Recognition of the PksJ carrier domain by a helical minibinder

A small protein surface that mixes exposed hydrocarbon with charged groups and free backbone poses a chemical problem: a partner must cover the nonpolar parts without leaving the polar ones unpaired. The target here, a carrier domain of the polyketide synthase PksJ from Bacillus subtilis, presents such a surface to a 76-residue minibinder. All structures are modeled, and every effect on binding is a prediction drawn from them rather than a measurement.

Target sequence: GLLSETQSWLIDLFTEELRIDREDFEIDGLFQDYGVDSIILAQVLQRINRKLEAALDPSILYEYPTIQRFADWLIGSY

Starting binder: MGLSDEEIEAARERNRREPGTVWEAAARFVPLLERAEDDEDRRRIAELAREQDEILAERDPDYAPEWLRERRRRQQ

Structure prediction before any mutation:
């Protein structure tokens, strides 16, 4: 469904930028726990904003700091 | 087009003056990444981001990006 498709898309996005296997990324894991840095976050935000044709504020990844939380927010908003 | 030396230096000065949070730093780098035309531009942005991340890591003990964790492992 839409939720699982959104989660899958986000997992691909983060794991590609982090250069880790999808199997190593948990949907309830905090982005910070995977060792993200500011450039990885910027690359992720850029790709999200391009796909959604949006200009999401960076604080949104702080407010919804897991795939599960962020995907839920995206579906409710978009 | 591409990134000018002036834009990079302006970003570096702002980052030193107002480091912010990792989320705010990421927001600052998005428009630079949008303007990057080649791997050299992206390398310059990554260098700028690393300088900012070192400041952030000094200020926030909970912020430990993978490159910093790797550096610490090598220094042991």

At the outset, binder helix 2 lies across the target's I39, L41, A42 and P58, and its E34 forms a salt bridge with target R50. Helix 3 meets target S38 and I39, while the following loop and helix 4 run along the target's Q32 to D37. Each variant is made from the baseline, the best design so far, and compared with it.

For W23->Y together with E66->R, the computed result is tighter binding. In helix 2, tyrosine retains tryptophan's contacts with target L41, P58, L61 and Y62, giving up Q32. In helix 4, arginine preserves the backbone-to-backbone hydrogen bond with target G35 and also rests against that residue. A positive charge may suit this acidic stretch better than glutamate does, but neither mutation can be credited alone. Both enter the baseline.

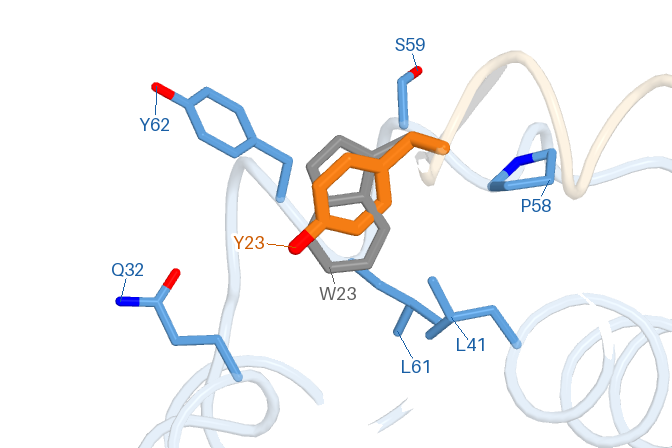
W23->Y beside target Q32, L41, P58, L61 and Y62, with the old side chain gray, the new one orange and target residues blue. Here and below, any dashes link polar atoms that lie close in one sampled model; the description keeps to bonds found in a majority of the models.

The model says that A25->V with A26->L weakens the interface. Both lie in helix 2. Position 25 only grazes target S38 with either side chain, and L26 meets the same target residues as alanine: S38, L41, A42 and P58. Binder V22, however, comes away from target D37, S38 and L41, suggesting that the added bulk props up the start of the helix. The pair is dropped.

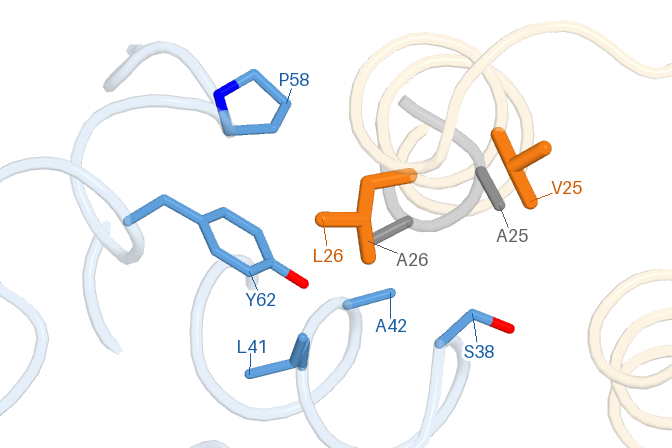
A25->V and A26->L with target S38, L41, A42, P58 and Y62.

After F29->Y, the binder is expected to bind much more tightly. Phenylalanine at this helix 2 position touches target S38, whereas tyrosine reaches I39 as well. Elsewhere, binder Y23 gains contact with target S59, R66 meets target Y34, and the backbone of L33 hydrogen bonds to target Q46. The added hydroxyl shows no hydrogen bond to the target, so the benefit may come from better overall seating. Y29 joins the baseline.

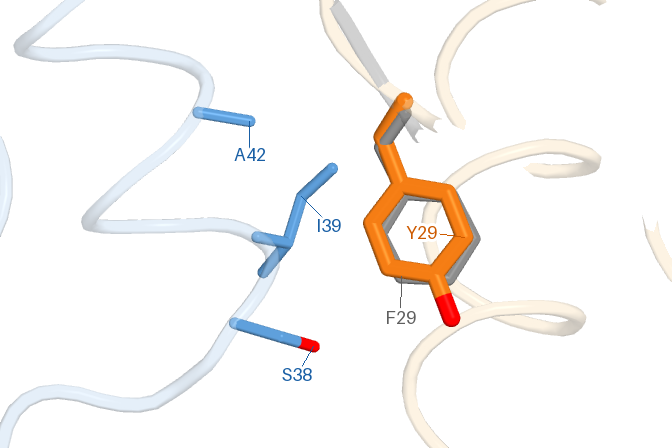
F29->Y with target S38, I39 and A42.

Much weaker binding is computed for R69->N. From helix 4, arginine hydrogen bonds to the backbone of target Q32 and D33, while asparagine makes no lasting contact. An amide can also donate to backbone carbonyls, but this one is probably too short to reach them, and it lacks the charge that complements an acidic neighborhood. R69 stays.

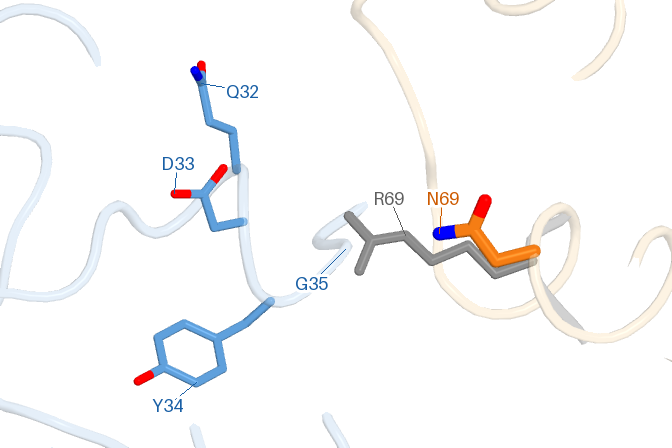
R69->N with target Q32, D33, Y34 and G35.

According to the model, A49->V greatly weakens the interface. The alanine methyl on helix 3 sits against target I39. With valine, no reliable arrangement of the complex emerges, so its contacts cannot be described. A plausible reading is that a branched side chain needs more room than this spot offers. Alanine is retained.

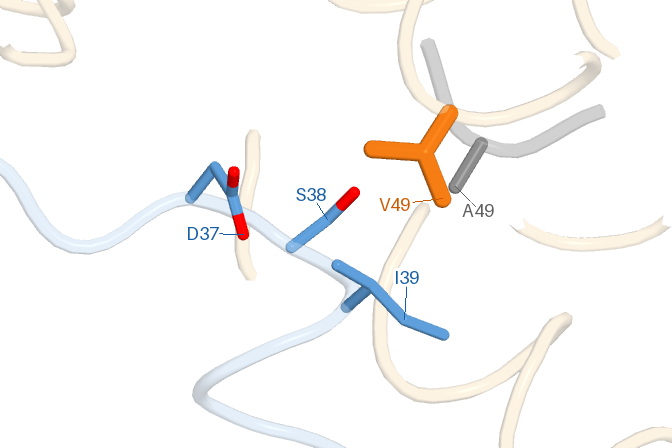
A49->V with target D37, S38 and I39.

With A49->T, the binder is predicted to bind far more loosely. Threonine still touches target I39, but binder D53 loses its hydrogen bond to the backbone of target S38, and L33 loses its bond to target Q46. Binder R66 exchanges contact with target Y34 for a bond to the backbone of target L18. Threonine and valine differ in polarity but share a branched shape, which points to crowding in both cases. The baseline stands.

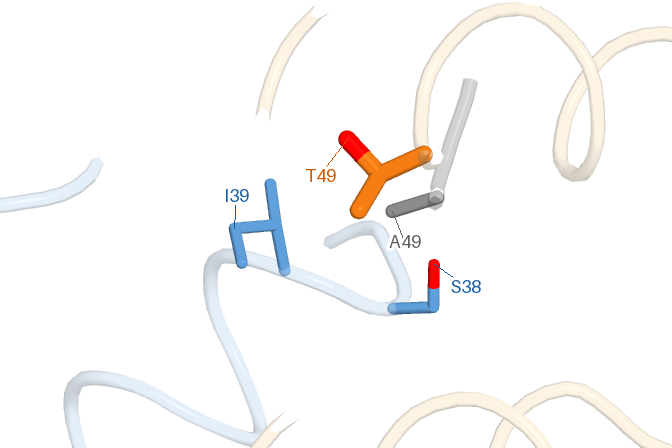
A49->T with target S38 and I39.

The computation for Y63->E gives much weaker binding. This loop tyrosine only brushes target V36, D37 and S38, and glutamate holds no steady contact. The binder also shifts, separating its V22, Y23 and A26 from target L41, L61 and A42, respectively. The ring may support the binder's own shape, or the new carboxylate may be repelled by target D37. Y63 is kept.

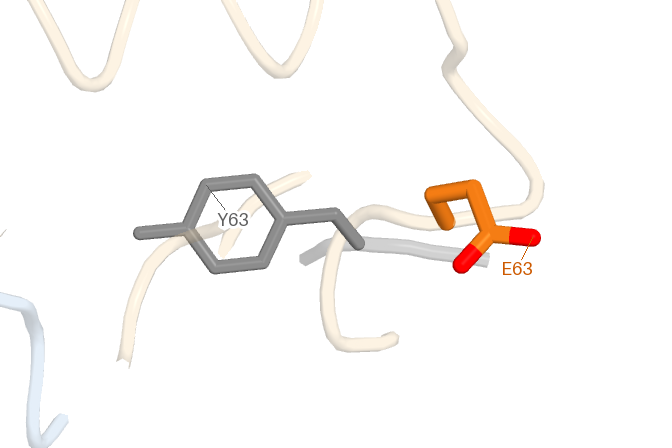
Y63->E, with the old binder laid onto the new pose and no target residue near enough to draw.

In the model, W67->N weakens the interface severely. The helix 4 tryptophan lies against target D37, and asparagine finds no stable partner. Losses extend to other helices: binder Y23 leaves target S59, Y29 leaves target I39, and D53 loses its bond to the target S38 backbone. The broad indole thus seems to help position the whole binder, and it remains.

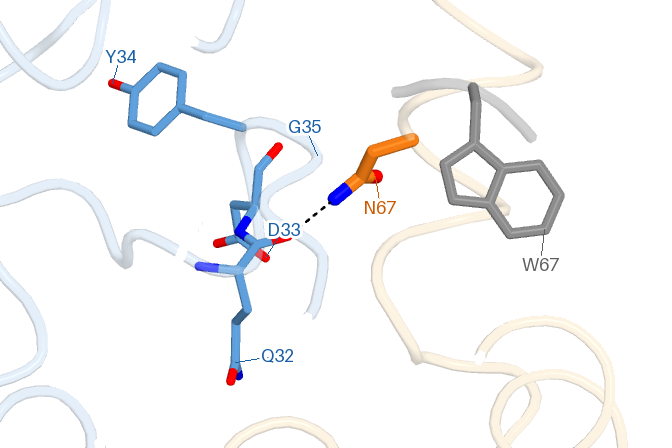
W67->N with target Q32, D33, Y34 and G35, the old binder laid onto the new pose.

After A27->E and Y63->E together, far looser binding is expected. In the baseline, A27 of helix 2 contacts target P58, and Y63 skims target V36 to S38. The variant cannot be placed on the target with confidence. Because Y63->E is already very damaging alone, this result says little about glutamate at position 27. Neither is adopted.

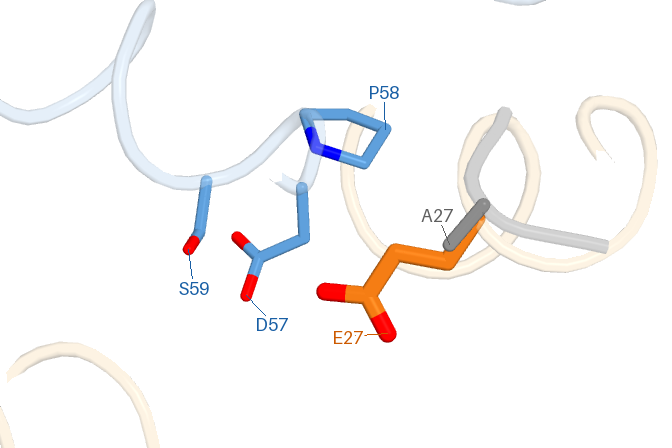
A27->E with target D57, P58 and S59.

Weaker binding is computed for D53->E. The helix 3 aspartate hydrogen bonds to both the side chain and the backbone of target S38, despite the nearby negative charge of target D37. Glutamate keeps these bonds but now presses against D37, and binder L33 loses its bond to target Q46. The extra methylene may crowd like charges together or nudge the binder out of register. D53 stays.

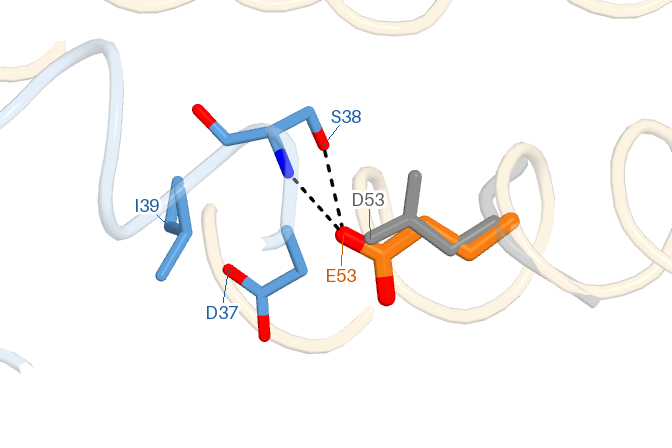
D53->E with target D37, S38 and I39.

The model says that L33->I with I45->F greatly weakens the interface. Leucine on helix 2 spans target I39, A42 and Q43 and bonds through its backbone to Q46, while isoleucine keeps only A42. On helix 3, F45 turns a glancing contact with target I39 into a full one. Meanwhile binder E34 loses its hydrogen bond to target Q46 and its salt bridge to R50, and binder D53 releases the target S38 backbone. The new packing apparently cannot repay these losses, whichever mutation causes them. Both are discarded.

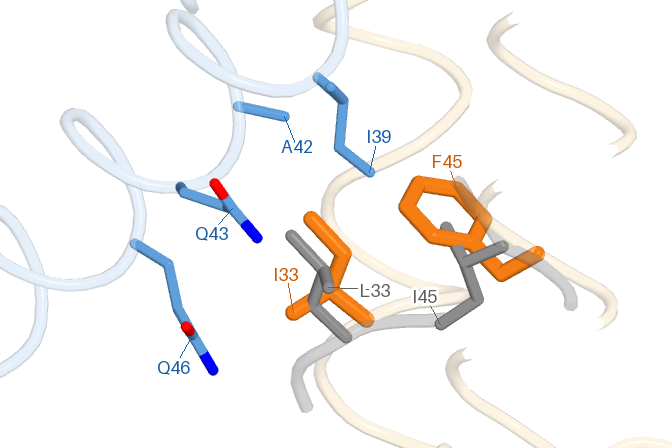
L33->I and I45->F with target I39, A42, Q43 and Q46.

With A46->F, the binder is predicted to bind more loosely. Alanine on helix 3 scarcely reaches target I39, whereas phenylalanine lies against both I39 and Q43. Yet the bond from binder D53 to the target S38 backbone disappears again, suggesting that the ring gains contact at the expense of polar alignment. The baseline keeps A46.

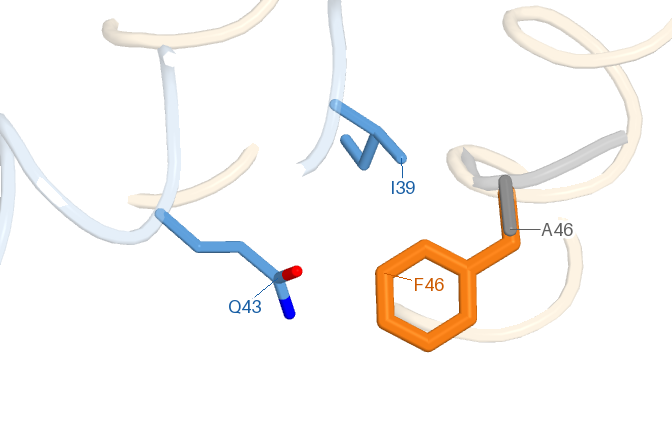
A46->F with target I39 and Q43.

For A26->V with R66->S, the computed result is weaker binding. Valine adds target L41 to alanine's contacts, but binder V22 and Y23 both lose L41, and V22 also leaves target S38. Serine keeps the backbone bond and packing at target G35 but lacks arginine's contact with target Y34. Crowding at position 26 and lost reach at 66 are both possible causes. Neither mutation is kept.

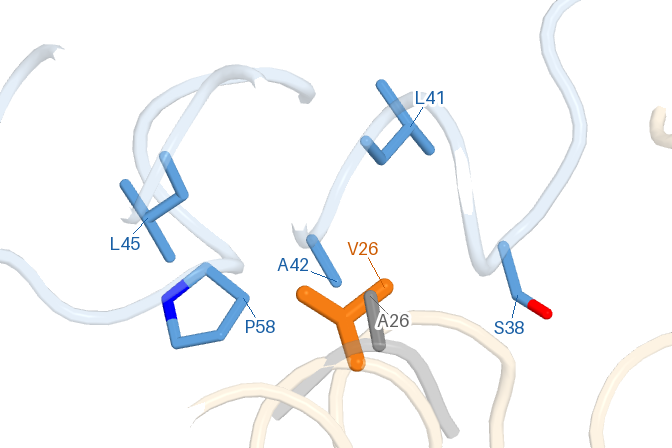
A26->V with target S38, L41, A42, L45 and P58.

The model finds that V22->I with Y23->F weakens the interface. Early in helix 2, valine touches target D37, S38 and L41, while isoleucine retains only L41. Phenylalanine keeps tyrosine's partners and adds target P58. The narrower contact at position 22 may be responsible, although the missing hydroxyl at 23 cannot be excluded. The baseline is unchanged.

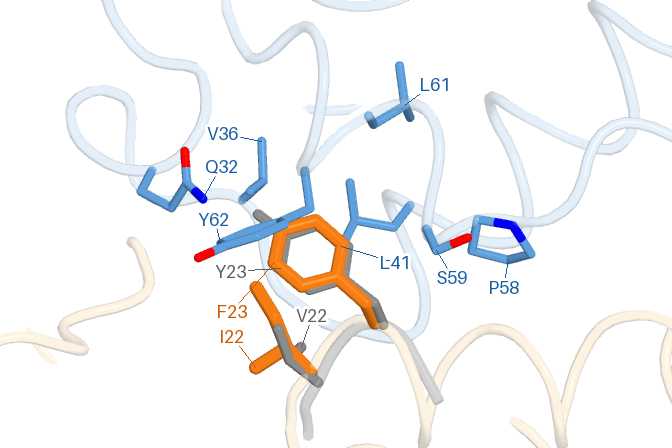
V22->I and Y23->F with target L41, P58, S59, L61 and Y62.

After D53->V, the binder is expected to bind far more loosely. Valine removes the like charge beside target D37, but its side chain cannot accept the hydrogen bonds from target S38, and no trustworthy bound structure results. Taken with the glutamate variant, this suggests that the site needs an acceptor of aspartate's length. Aspartate remains.

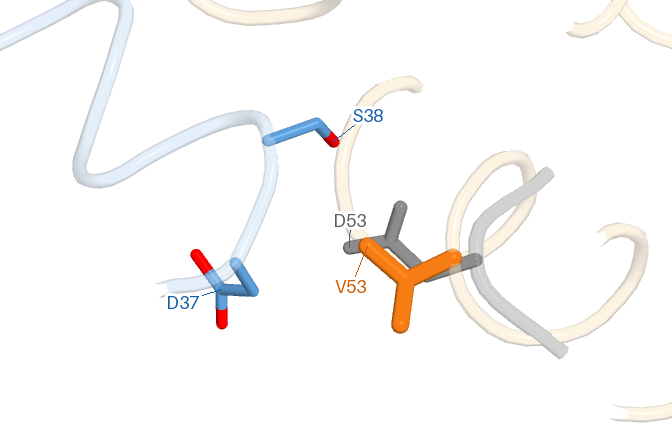
D53->V with target D37 and S38, the variant laid onto the earlier design's pose.

Much weaker binding is computed for A26->L with A27->K. Leucine exchanges target A42 for L41, and lysine touches target P58 as alanine does. New contacts appear, including a hydrogen bond from binder Y23 to target D57, but Y23 loses target L41, and V22 loses target S38 and L41. V22 suffers these losses whenever position 26 is enlarged, which implicates bulk there, though always alongside a second mutation. Both alanines stay.

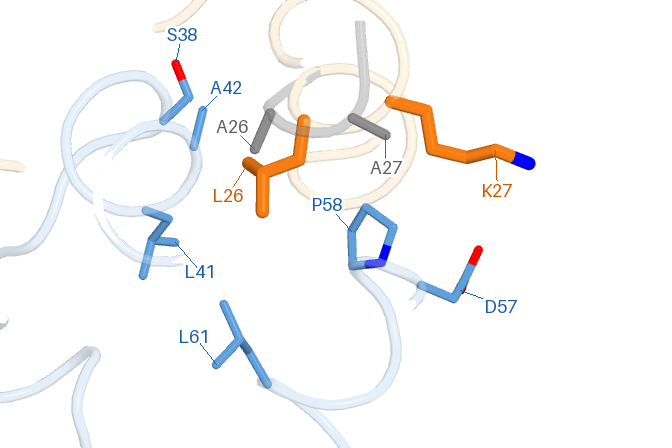
A26->L and A27->K with target S38, L41, A42, D57 and P58.

The model says that V30->I strengthens the interface. Valine on helix 2 contacts target A42, and isoleucine, longer by one carbon, bridges A42 and P58. Binder Y23 loses contact with target L61, but filling a small nonpolar gap plausibly outweighs that cost. I30 enters the baseline.

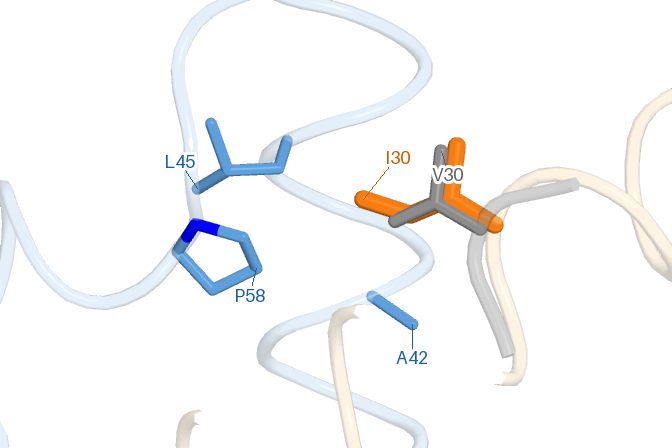
V30->I with target A42, L45 and P58.

With R42->Y, the binder is predicted to bind more loosely. Neither side chain at this helix 3 position maintains contact with the target. Binder V22 gains target D37, while the L33 backbone loses its bond to target Q46. These indirect changes do not clearly explain the result. Arginine is retained.

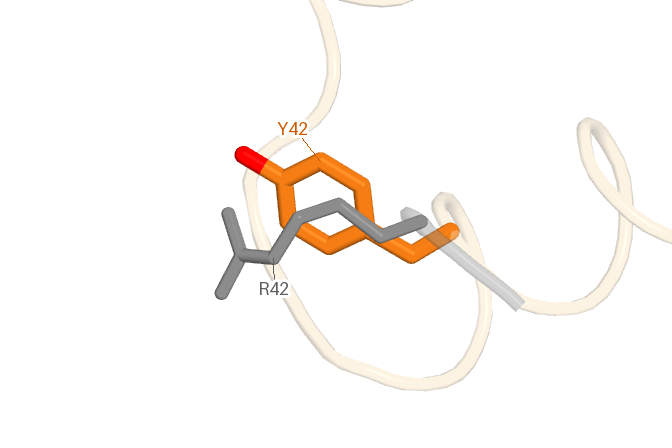
R42->Y, with no target residue near enough to draw.

The best design overall carries W23->Y, F29->Y, V30->I and E66->R. It is predicted to bind much better than the starting binder, and its interface is modeled with confidence.

Final binder: MGLSDEEIEAARERNRREPGTVYEAAARYIPLLERAEDDEDRRRIAELAREQDEILAERDPDYAPRWLRERRRRQQ

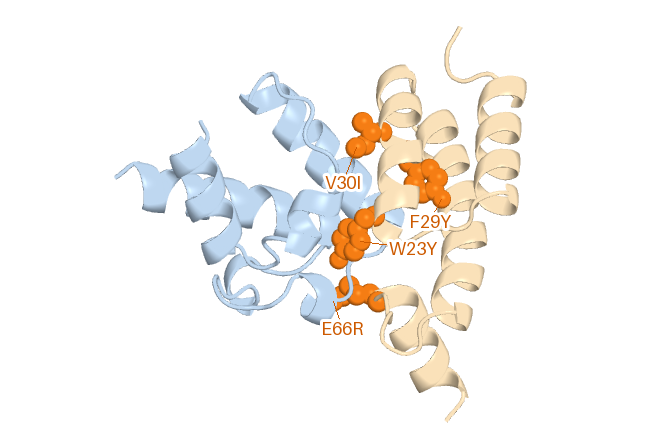
The whole final complex, with the target pale blue, the binder pale orange and the side chains that differ from the start as orange spheres.

The predictions favor a binder whose helix 2 follows the target's nonpolar surface closely. That means an aromatic ring at 23 against target L41, P58 and Y62, tyrosine at 29 over target S38 and I39, and isoleucine at 30 between target A42 and P58. The favored design also keeps V22 against target L41, L33 across target I39, A42 and Q43, and E34 paired with target Q46 and R50. At binder positions 49 and probably 26, alanine appears to be all that fits comfortably.

Along the polar edge, the predictions favor aspartate at 53 to hydrogen bond with target S38, aromatic residues at 63 and 67 beside target D37, and arginine at 69 to reach the backbone of target Q32 and D33. Arginine at 66 accompanies these, though its contribution is never isolated. The changes to avoid are extra bulk where the helices already lie close, an acid at 63, short side chains at 67 or 69, and any added packing that costs D53 its bond to the target's S38 backbone.